The target is a SnoaL-like domain-containing protein from unclassified Betaproteobacteria.

Target sequence: MATRKTAAATKAIDKTEARLRVEELLHEYAACIDDGRYEEWPAMFTEECRYLIIPKESHERGYVSGFYLCESRGMLADRILCLRETAIYESQQYRHLIGGTRVLECNAAGCRAETPFTVIRTTQDGAMSLFAAGKYVDEVVFESERALFREKLVLTDSTRIDILIAAPL

Starting binder sequence: GVEKKIEELKERLLDEAKKLGIDPDDVYFKIYIFSLKSSSSDEKRFFVEVQLYDKDGYLIASEPAISN

Structure prediction before any mutation:
């Protein structure tokens, strides 16, 4: 009696599974930043990557470097070293509020997704304010059991931010 | 010093505007200067960020640096 073998099909990842993996990555991303574990942040990206913070209207006008542009994991690490050397971030607490992720397209290798975000800032005197709001447009790669950002586009709703963006958004 | 670094950053930002087809006479800068914590006795260091805006107030680019 012959056992018939079916050739293995290339598995497509469904959008629900992709969404959960991206949301887990984003939750750790937010916790990493909000807990001040900045040195762990670059490892959430692939070695060749892109991280851009840019106002929505600047991006629509075709501007490319925004407030904050890094084009490699090494550049992300350099920004963190810069952050540790400045006094401007002391006495501030960030709190990310991450909304639900919308997967735009996905396959077994990764996905593109959009996620709304808000960052609340609390200063040493206890004043709490809305620091930034907008959405992430992310390109995420799936490597074994983990997800990493290949690109993270941080589109801010404000055309201006009153103070220097030192910590990642 | 800081003044020389600011001029260097402005020149790089104006080059970026030129590549985008933006008239360099139709832009303006915002400049942020913050002192850094220092571990050496005589060296003052600053974090500098220069931002470039188009005439309508939209951010074109920004460039940070550390300077003496």
């Amino acid at each position: 009696m012959a056992t018939r073998k079916t050739a293995a099909a290339t598995k497509a990842i469904d959008k629900t599974e992709a969404r959960l993996r991206v949301e887990e990555l984003l939750h750790e991303y937010a916790a990493c930043i909000d807990d001040g574990r900045y040195e762990e942040w670059p490892a959430m990206f692939t070695e060749e990557c892109r991280y851009l913070i840019i106002p929505k209207e600047s991006h629509e006008r075709g501007y490319v470097s925004g407030f904050y542009l890094c084009e490699s994991r090494g550049m992300l690490a350099d920004r963190i070293l810069c952050l540790r050397e400045t006094a401007i971030y002391e006495s501030q607490q960030y709190r990310h509020l991450i909304g639900g992720t919308r997967v735009l397209e996905c396959n077994a290798a990764g996905c593109r997704a959009e996620t709304p975000f808000t960052v609340i800032r609390t200063t040493q005197d206890g004043a709490m304010s809305l620091f930034a709001a907008g959405k992430y447009v992310d390109e995420v790669v799936f490597e074994s059991e983990r997800a990493l950002f290949r690109e993270k586009l941080v589109l801010t709703d404000s055309t201006r931010i009153d103070i220097l963006i030192a910590a990642p958004l | 010093g800081v003044e020389k670094k600011i001029e260097e950053l402005k020149e790089r930002l104006l080059d970026e505007a030129k590549k985008l087809g933006i008239d360099p006479d139709d832009v303006y800068f915002k400049i942020y200067i913050f002192s850094l914590k220092s571990s050496s006795s005589d060296e003052k260091r600053f974090f500098v960020e220069v931002q470039l805006y188009d005439k309508d107030g939209y951010l074109i680019a920004s460039e940070p640096a550390i300077s003496n």

Every structure and verdict here comes from computation rather than measurement.

Would asparagine in place of the binder's Ile22 and aspartate in place of its Ser62 be worth keeping? No, predicted binding declines. Loop residue 22 trades packing against the target's Tyr63 for a hydrogen bond. On the third strand, Asp62 reaches the target's Arg79 and Tyr68, but gives up serine's hydrogen bonds to the backbone of Gly66 and Phe67. The new polar contacts apparently fail to repay those losses.

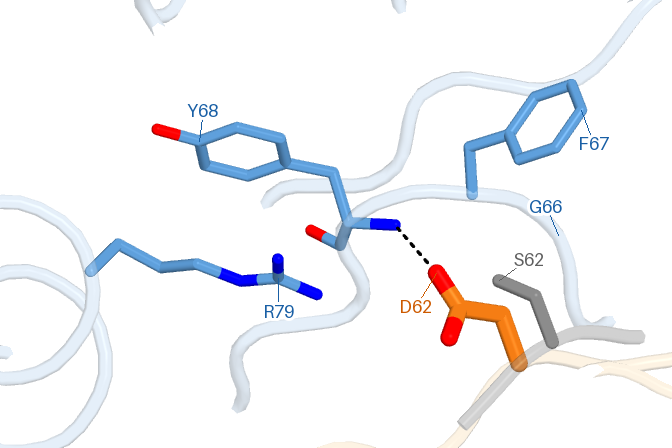
Aspartate in place of Ser62 near the target's Gly66, Phe67, Tyr68 and Arg79, with old side chains gray, new ones orange and target residues blue. Dashes in these pictures mark polar contacts in a single prediction; the text follows the consensus of the predictions, so the two can differ.

How should we categorise tyrosine in place of Phe47 with isoleucine in place of Leu59? Affinity-enhancing, by prediction. On the second strand, Tyr47 keeps phenylalanine's contact with the target's Cys82, adds Thr86 and hydrogen-bonds to Arg79. In a loop, Ile59 nestles against the target's Pro55, Gly66 and Phe67 just as leucine does. The binder's Ile60 also gains a backbone hydrogen bond to the target's Gly66. Either replacement could be responsible, and this candidate becomes the parent sequence.

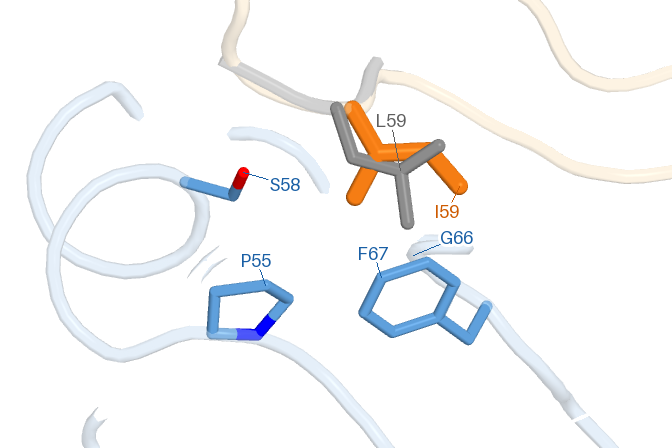
Isoleucine in place of Leu59, with the target's Pro55, Ser58, Gly66 and Phe67.

Is a candidate with asparagine in place of Asp56 and threonine in place of Ile60 an improvement or a regression? A large predicted regression, with no reliable binding arrangement found. In the parent sequence, Asp56 forms a salt bridge with the target's Arg61, while Ile60 lies against its Tyr63. Removing a charge and a hydrophobic contact together may undermine this patch.

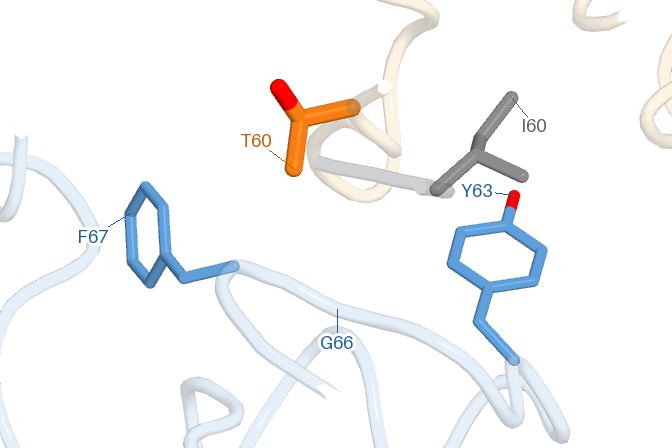
Threonine in place of Ile60, laid onto the earlier design's pose beside the target's Tyr63, Gly66 and Phe67.

What is the likely effect of lysine in place of Glu16 and serine in place of Asp54? A loss in modelled binding. Glu16, on the binder's helix, hydrogen-bonds to the target's Ser65, which lysine only grazes. Asp54, on the second strand, pairs with the target's Arg61 and hydrogen-bonds to Tyr63. The shorter, neutral serine does neither, so both acids may be useful anchors.

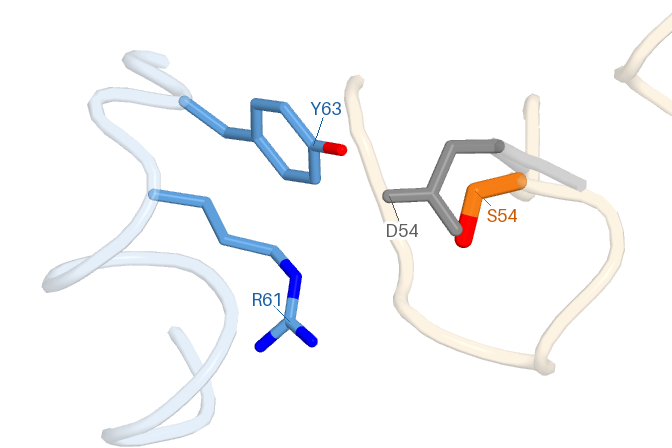
Serine in place of Asp54, with the target's Arg61 and Tyr63.

Does affinity improve with asparagine in place of Glu16, glutamate in place of Asp54 and asparagine in place of Ile59? No, predicted affinity drops steeply, and the complex cannot be modelled with confidence. Glutamate preserves the charge at 54 but lengthens its reach, Asn16 is shorter and uncharged, and Asn59 brings a polar amide to a largely nonpolar site. Any of these could be costly.

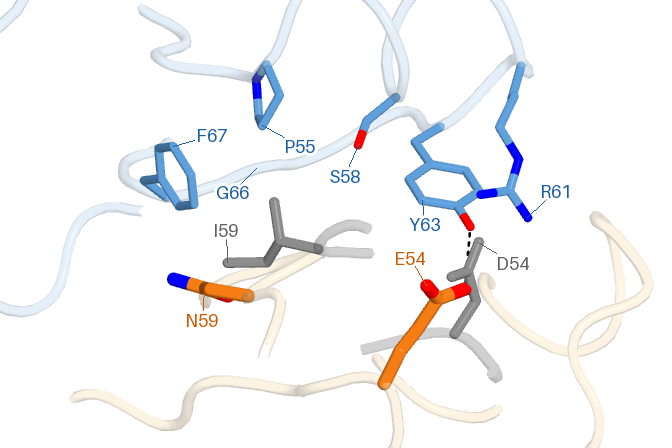
Asparagine in place of Ile59 and glutamate in place of Asp54, with target residues including Pro55, Arg61, Tyr63 and Phe67.

Does the binder bind better with proline in place of Phe34 and phenylalanine in place of Tyr47? No, about the same in the model. On the first strand, Pro34 keeps contact with the target's Leu164 but loses Ile88. Phe47 gives up the hydrogen bond to the target's Arg79, keeps Cys82 and Thr86, and adds Leu164. Tyrosine's hydroxyl thus seems dispensable here, though new contacts from the binder's Ser35 and Arg45 may compensate.

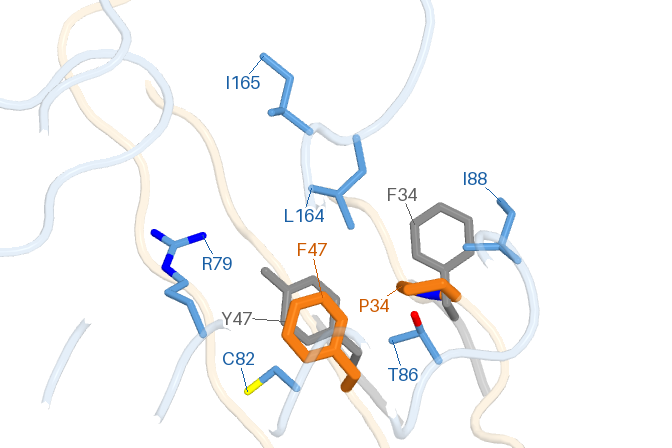
Phenylalanine in place of Tyr47 and proline in place of Phe34, with target residues including Arg79, Cys82, Ile88 and Leu164.

Would phenylalanine in place of each of Leu20, Leu36 and Ile59 be worth adopting? No, predicted binding declines sharply. Phe20 still meets the target's Tyr63 and adds Ser65. Phe36 shifts from the target's Glu85 to Thr86, and the neighbouring binder residue, Lys37, loses its backbone bond to Glu85. Phe59 abandons the target's Gly66 and Phe67 for Tyr68 and Ile161, suggesting that the ring does not fit where isoleucine sits.

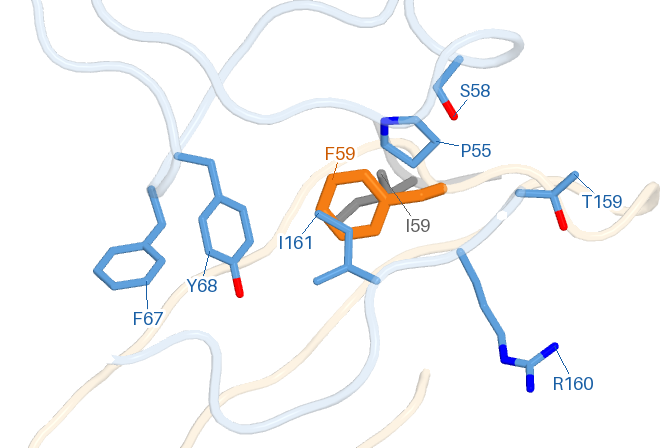
Phenylalanine in place of Ile59, with target residues including Pro55, Phe67, Tyr68 and Ile161.

Which category fits alanine in place of Asp54 with tyrosine in place of Ile59? Strongly affinity-reducing, as computed, with no dependable model of the complex. Alanine cannot supply aspartate's bonds to the target's Arg61 and Tyr63, and tyrosine again puts a bulky ring at 59. Both explanations are plausible, and this candidate cannot separate them.

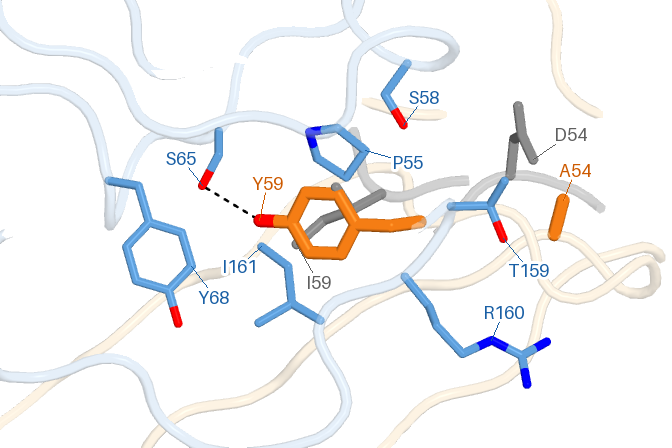
Tyrosine in place of Ile59 and alanine in place of Asp54, with target residues including Pro55, Ser58, Ser65 and Tyr68.

With histidine in place of Glu49 and tryptophan in place of Tyr53, do we have an improvement or a regression? Neither; predicted binding is on par with the parent sequence. On the second strand, His49 touches the target's Leu164 as glutamate does. Trp53 rests against the target's Phe67, which tyrosine hardly reaches, and against Arg160. That extra contact brings no evident benefit.

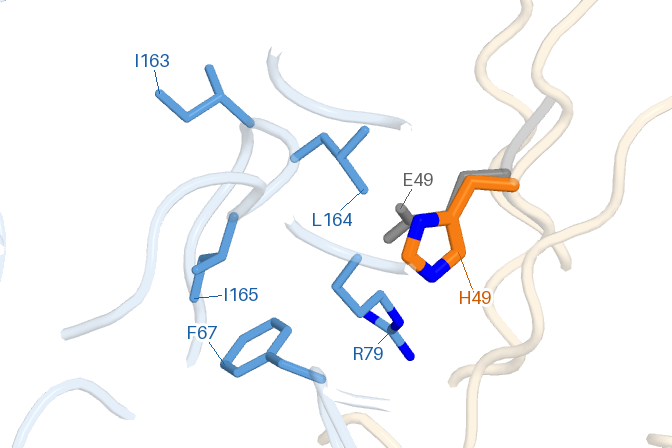
Histidine in place of Glu49, with target residues including Phe67, Arg79 and Leu164.

What should we expect from alanine in place of Ile22 and lysine in place of Ile66? A predicted loss in binding. Alanine no longer reaches the target's Tyr63. On the third strand, Lys66 firms up a marginal contact with the target's Cys82 and forms a salt bridge with Glu85, but the binder's Leu36 and Lys37 lose their hold on that glutamate. The new bridge may simply displace existing contacts.

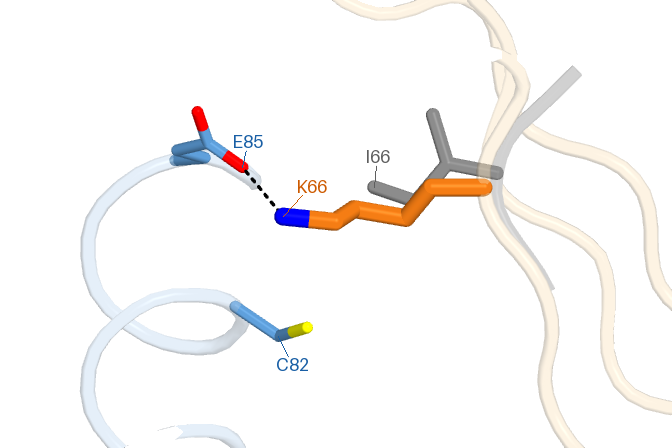
Lysine in place of Ile66, with the target's Cys82 and Glu85.

Is affinity improved by leucine in place of Phe34, glycine in place of Ala61 and tyrosine in place of Pro64? Yes, predicted affinity improves. Leu34 keeps the target's Leu164 and exchanges Ile88 for Thr86. Gly61, like alanine, only brushes the target's Ser65 and Gly66. Tyr64 lies against the target's Arg79 and Cys82, where proline offers almost nothing. Its broad ring, along with the backbone NH that proline lacks, may suit this third-strand position, though the credit cannot be divided. All three replacements enter the parent sequence.

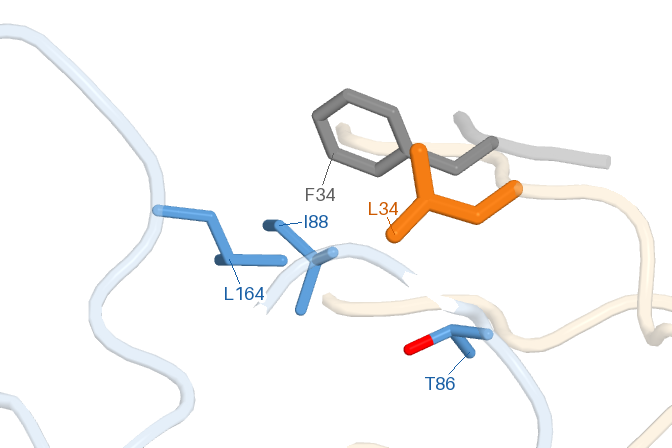
Leucine in place of Phe34, with the target's Thr86, Ile88 and Leu164.

Is binding better with isoleucine in place of Leu34 and leucine in place of Ser35? No, it is predicted to be about the same. Ile34 recovers the target's Ile88 while keeping Thr86 and Leu164, and Leu35 loses only serine's faint contacts with the target's Glu85 and Thr86. Position 34 appears to accept several nonpolar shapes.

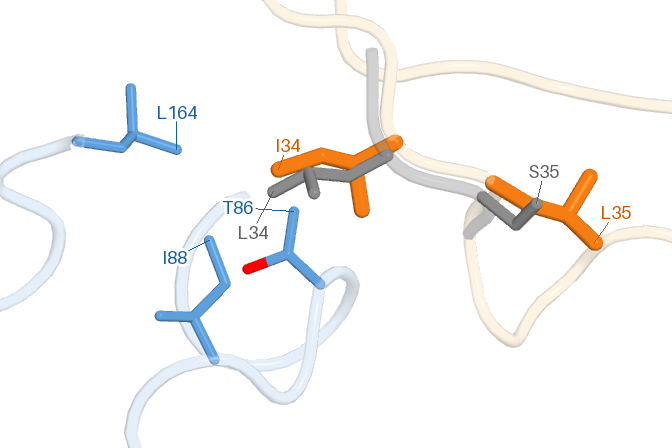
Isoleucine in place of Leu34 and leucine in place of Ser35, with the target's Thr86, Ile88 and Leu164.

Would glutamine in place of Glu11 and serine in place of Asp23 be worth keeping? Not especially; computed binding barely changes. Neither the helix position nor the loop position holds a lasting contact with the target, before or after, which probably explains why their charges are expendable.

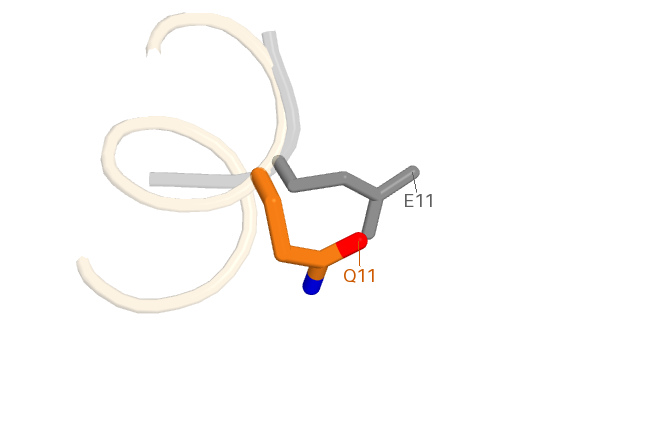
Glutamine in place of Glu11, with no target residue near enough to draw.

How would you categorise glutamate in place of Arg12, alanine in place of Lys19 and glutamine in place of Glu49? Affinity-neutral, in the prediction. Helix positions 12 and 19 stay clear of the target, and Gln49 maintains the contact with its Leu164. As with histidine, the result suggests that 49 needs no negative charge.

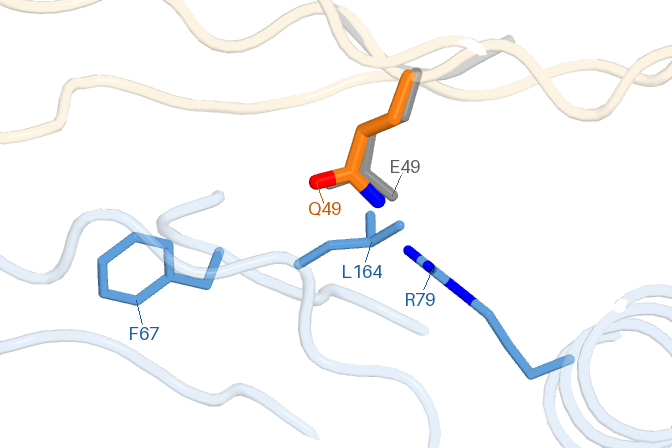
Glutamine in place of Glu49, with the target's Phe67, Arg79 and Leu164.

Does glutamine in place of Glu11 with glycine in place of Ala65 mark an improvement or a regression? Neither; the candidate is predicted to match the parent sequence. Although 65 adjoins the binder's Tyr64, it has no stable contact with the target as either alanine or glycine, and 11 remains uninvolved.

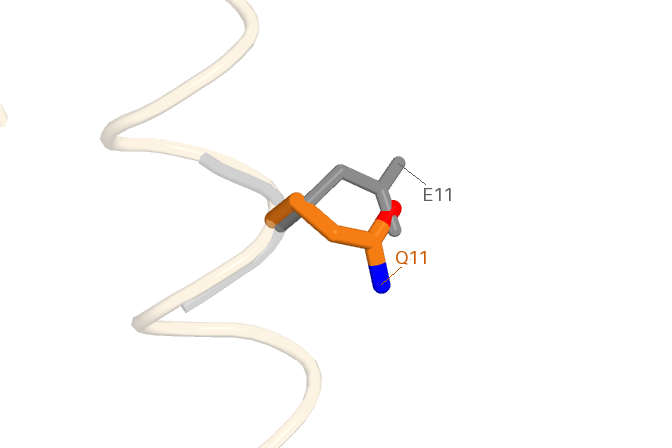
Glutamine in place of Glu11, again with no target residue close enough to show.

What is the likely effect of alanine in place of Glu7, proline in place of Lys37 and lysine in place of Ser38? No real change in predicted binding. Helix position 7 is away from the interface, but Pro37 forfeits lysine's bonds to the target's Arg84, Glu85 and Glu90, and Lys38 loses serine's bonds to Glu85. A new salt bridge from the binder's Arg45 to that glutamate may compensate, but the contacts do not fully explain such tolerance.

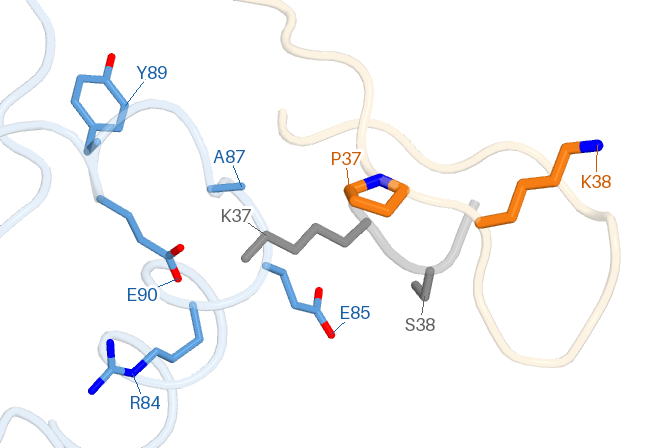
Proline in place of Lys37 and lysine in place of Ser38, with target residues including Arg84, Glu85 and Glu90.

Can you tell whether arginine in place of Ile22, phenylalanine in place of Tyr58 and alanine in place of Ile59 improve affinity? They do not; predicted affinity drops. Arg22 still touches the target's Tyr63 and adds a hydrogen bond, but brings positive charge close to its Arg61. Phe58 preserves tyrosine's loop contacts with the target's Glu57, Arg61 and Thr159, while the small Ala59 loses the target's Gly66. Repulsion and an underfilled site are both plausible causes.

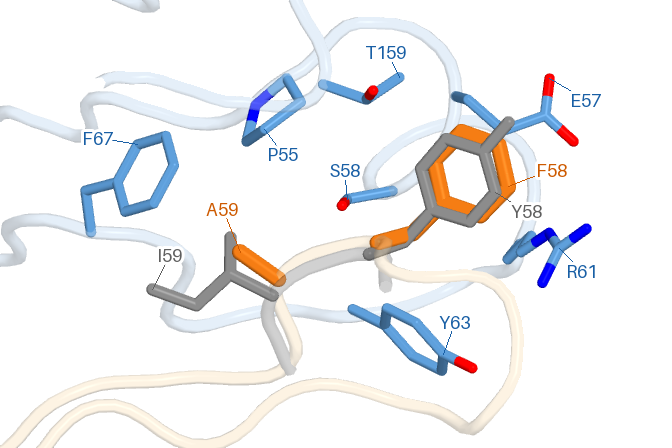
Alanine in place of Ile59 and phenylalanine in place of Tyr58, with target residues including Pro55, Glu57, Arg61 and Phe67.

Does the binder do better with glycine in place of Ile22 and leucine in place of Ile59? No, modelled binding is worse. Leucine makes the same contacts as isoleucine, whereas glycine leaves the target's Tyr63 without one of its partners. The binder's Glu16 and Ile60 also lose hydrogen bonds to the target's Ser65 and Gly66, respectively. The missing side chain at 22 is the more visible change, though leucine may contribute.

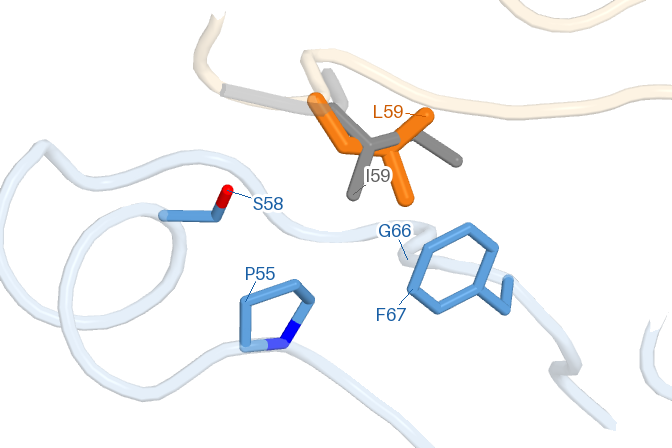
Leucine in place of Ile59, with the target's Pro55, Ser58, Gly66 and Phe67.

The best design overall therefore carries Leu34, Tyr47, Ile59, Gly61 and Tyr64. It is predicted to bind far better than the starting binder, through a confidently modelled interface.

Final binder sequence: GVEKKIEELKERLLDEAKKLGIDPDDVYFKIYILSLKSSSSDEKRFYVEVQLYDKDGYIIGSEYAISN

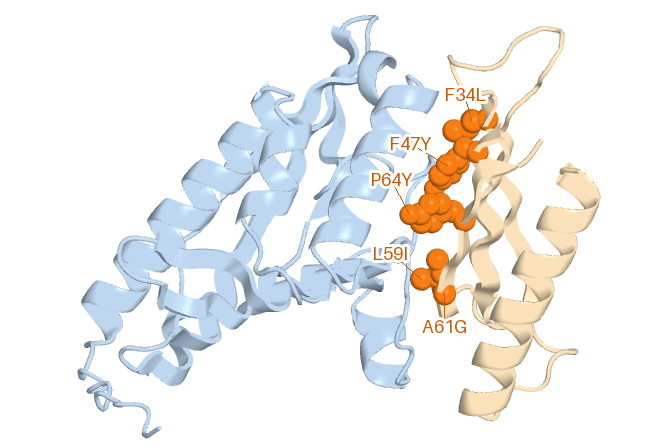
The whole final complex, with the target pale blue, the binder pale orange and the side chains that differ from the start as orange spheres.

What, then, does this target want? Bearing in mind that replacements always come in groups here, the predictions favor nonpolar side chains at binder positions 20, 22 and 60 around the target's Tyr63, and a medium-sized aliphatic residue at 59, preferably isoleucine, against its Pro55, Gly66 and Phe67. They favor aspartates at 54 and 56 facing the target's Arg61, glutamate at 16 for its Ser65, and serine at 62 to bond with its backbone at Gly66 and Phe67. Aromatic rings at binder positions 47 and 64 suit the target's helix bearing Arg79 and Cys82, and a ring at 58 lies against its Glu57 and Arg61.

The predictions allow latitude among nonpolar residues at binder position 34, as well as at 37, 38 and 49 and at positions away from the target. They argue against aromatic, polar or very small residues at 59, against small, polar or positive ones at 22, and against trading established packing or backbone bonds for a new salt bridge.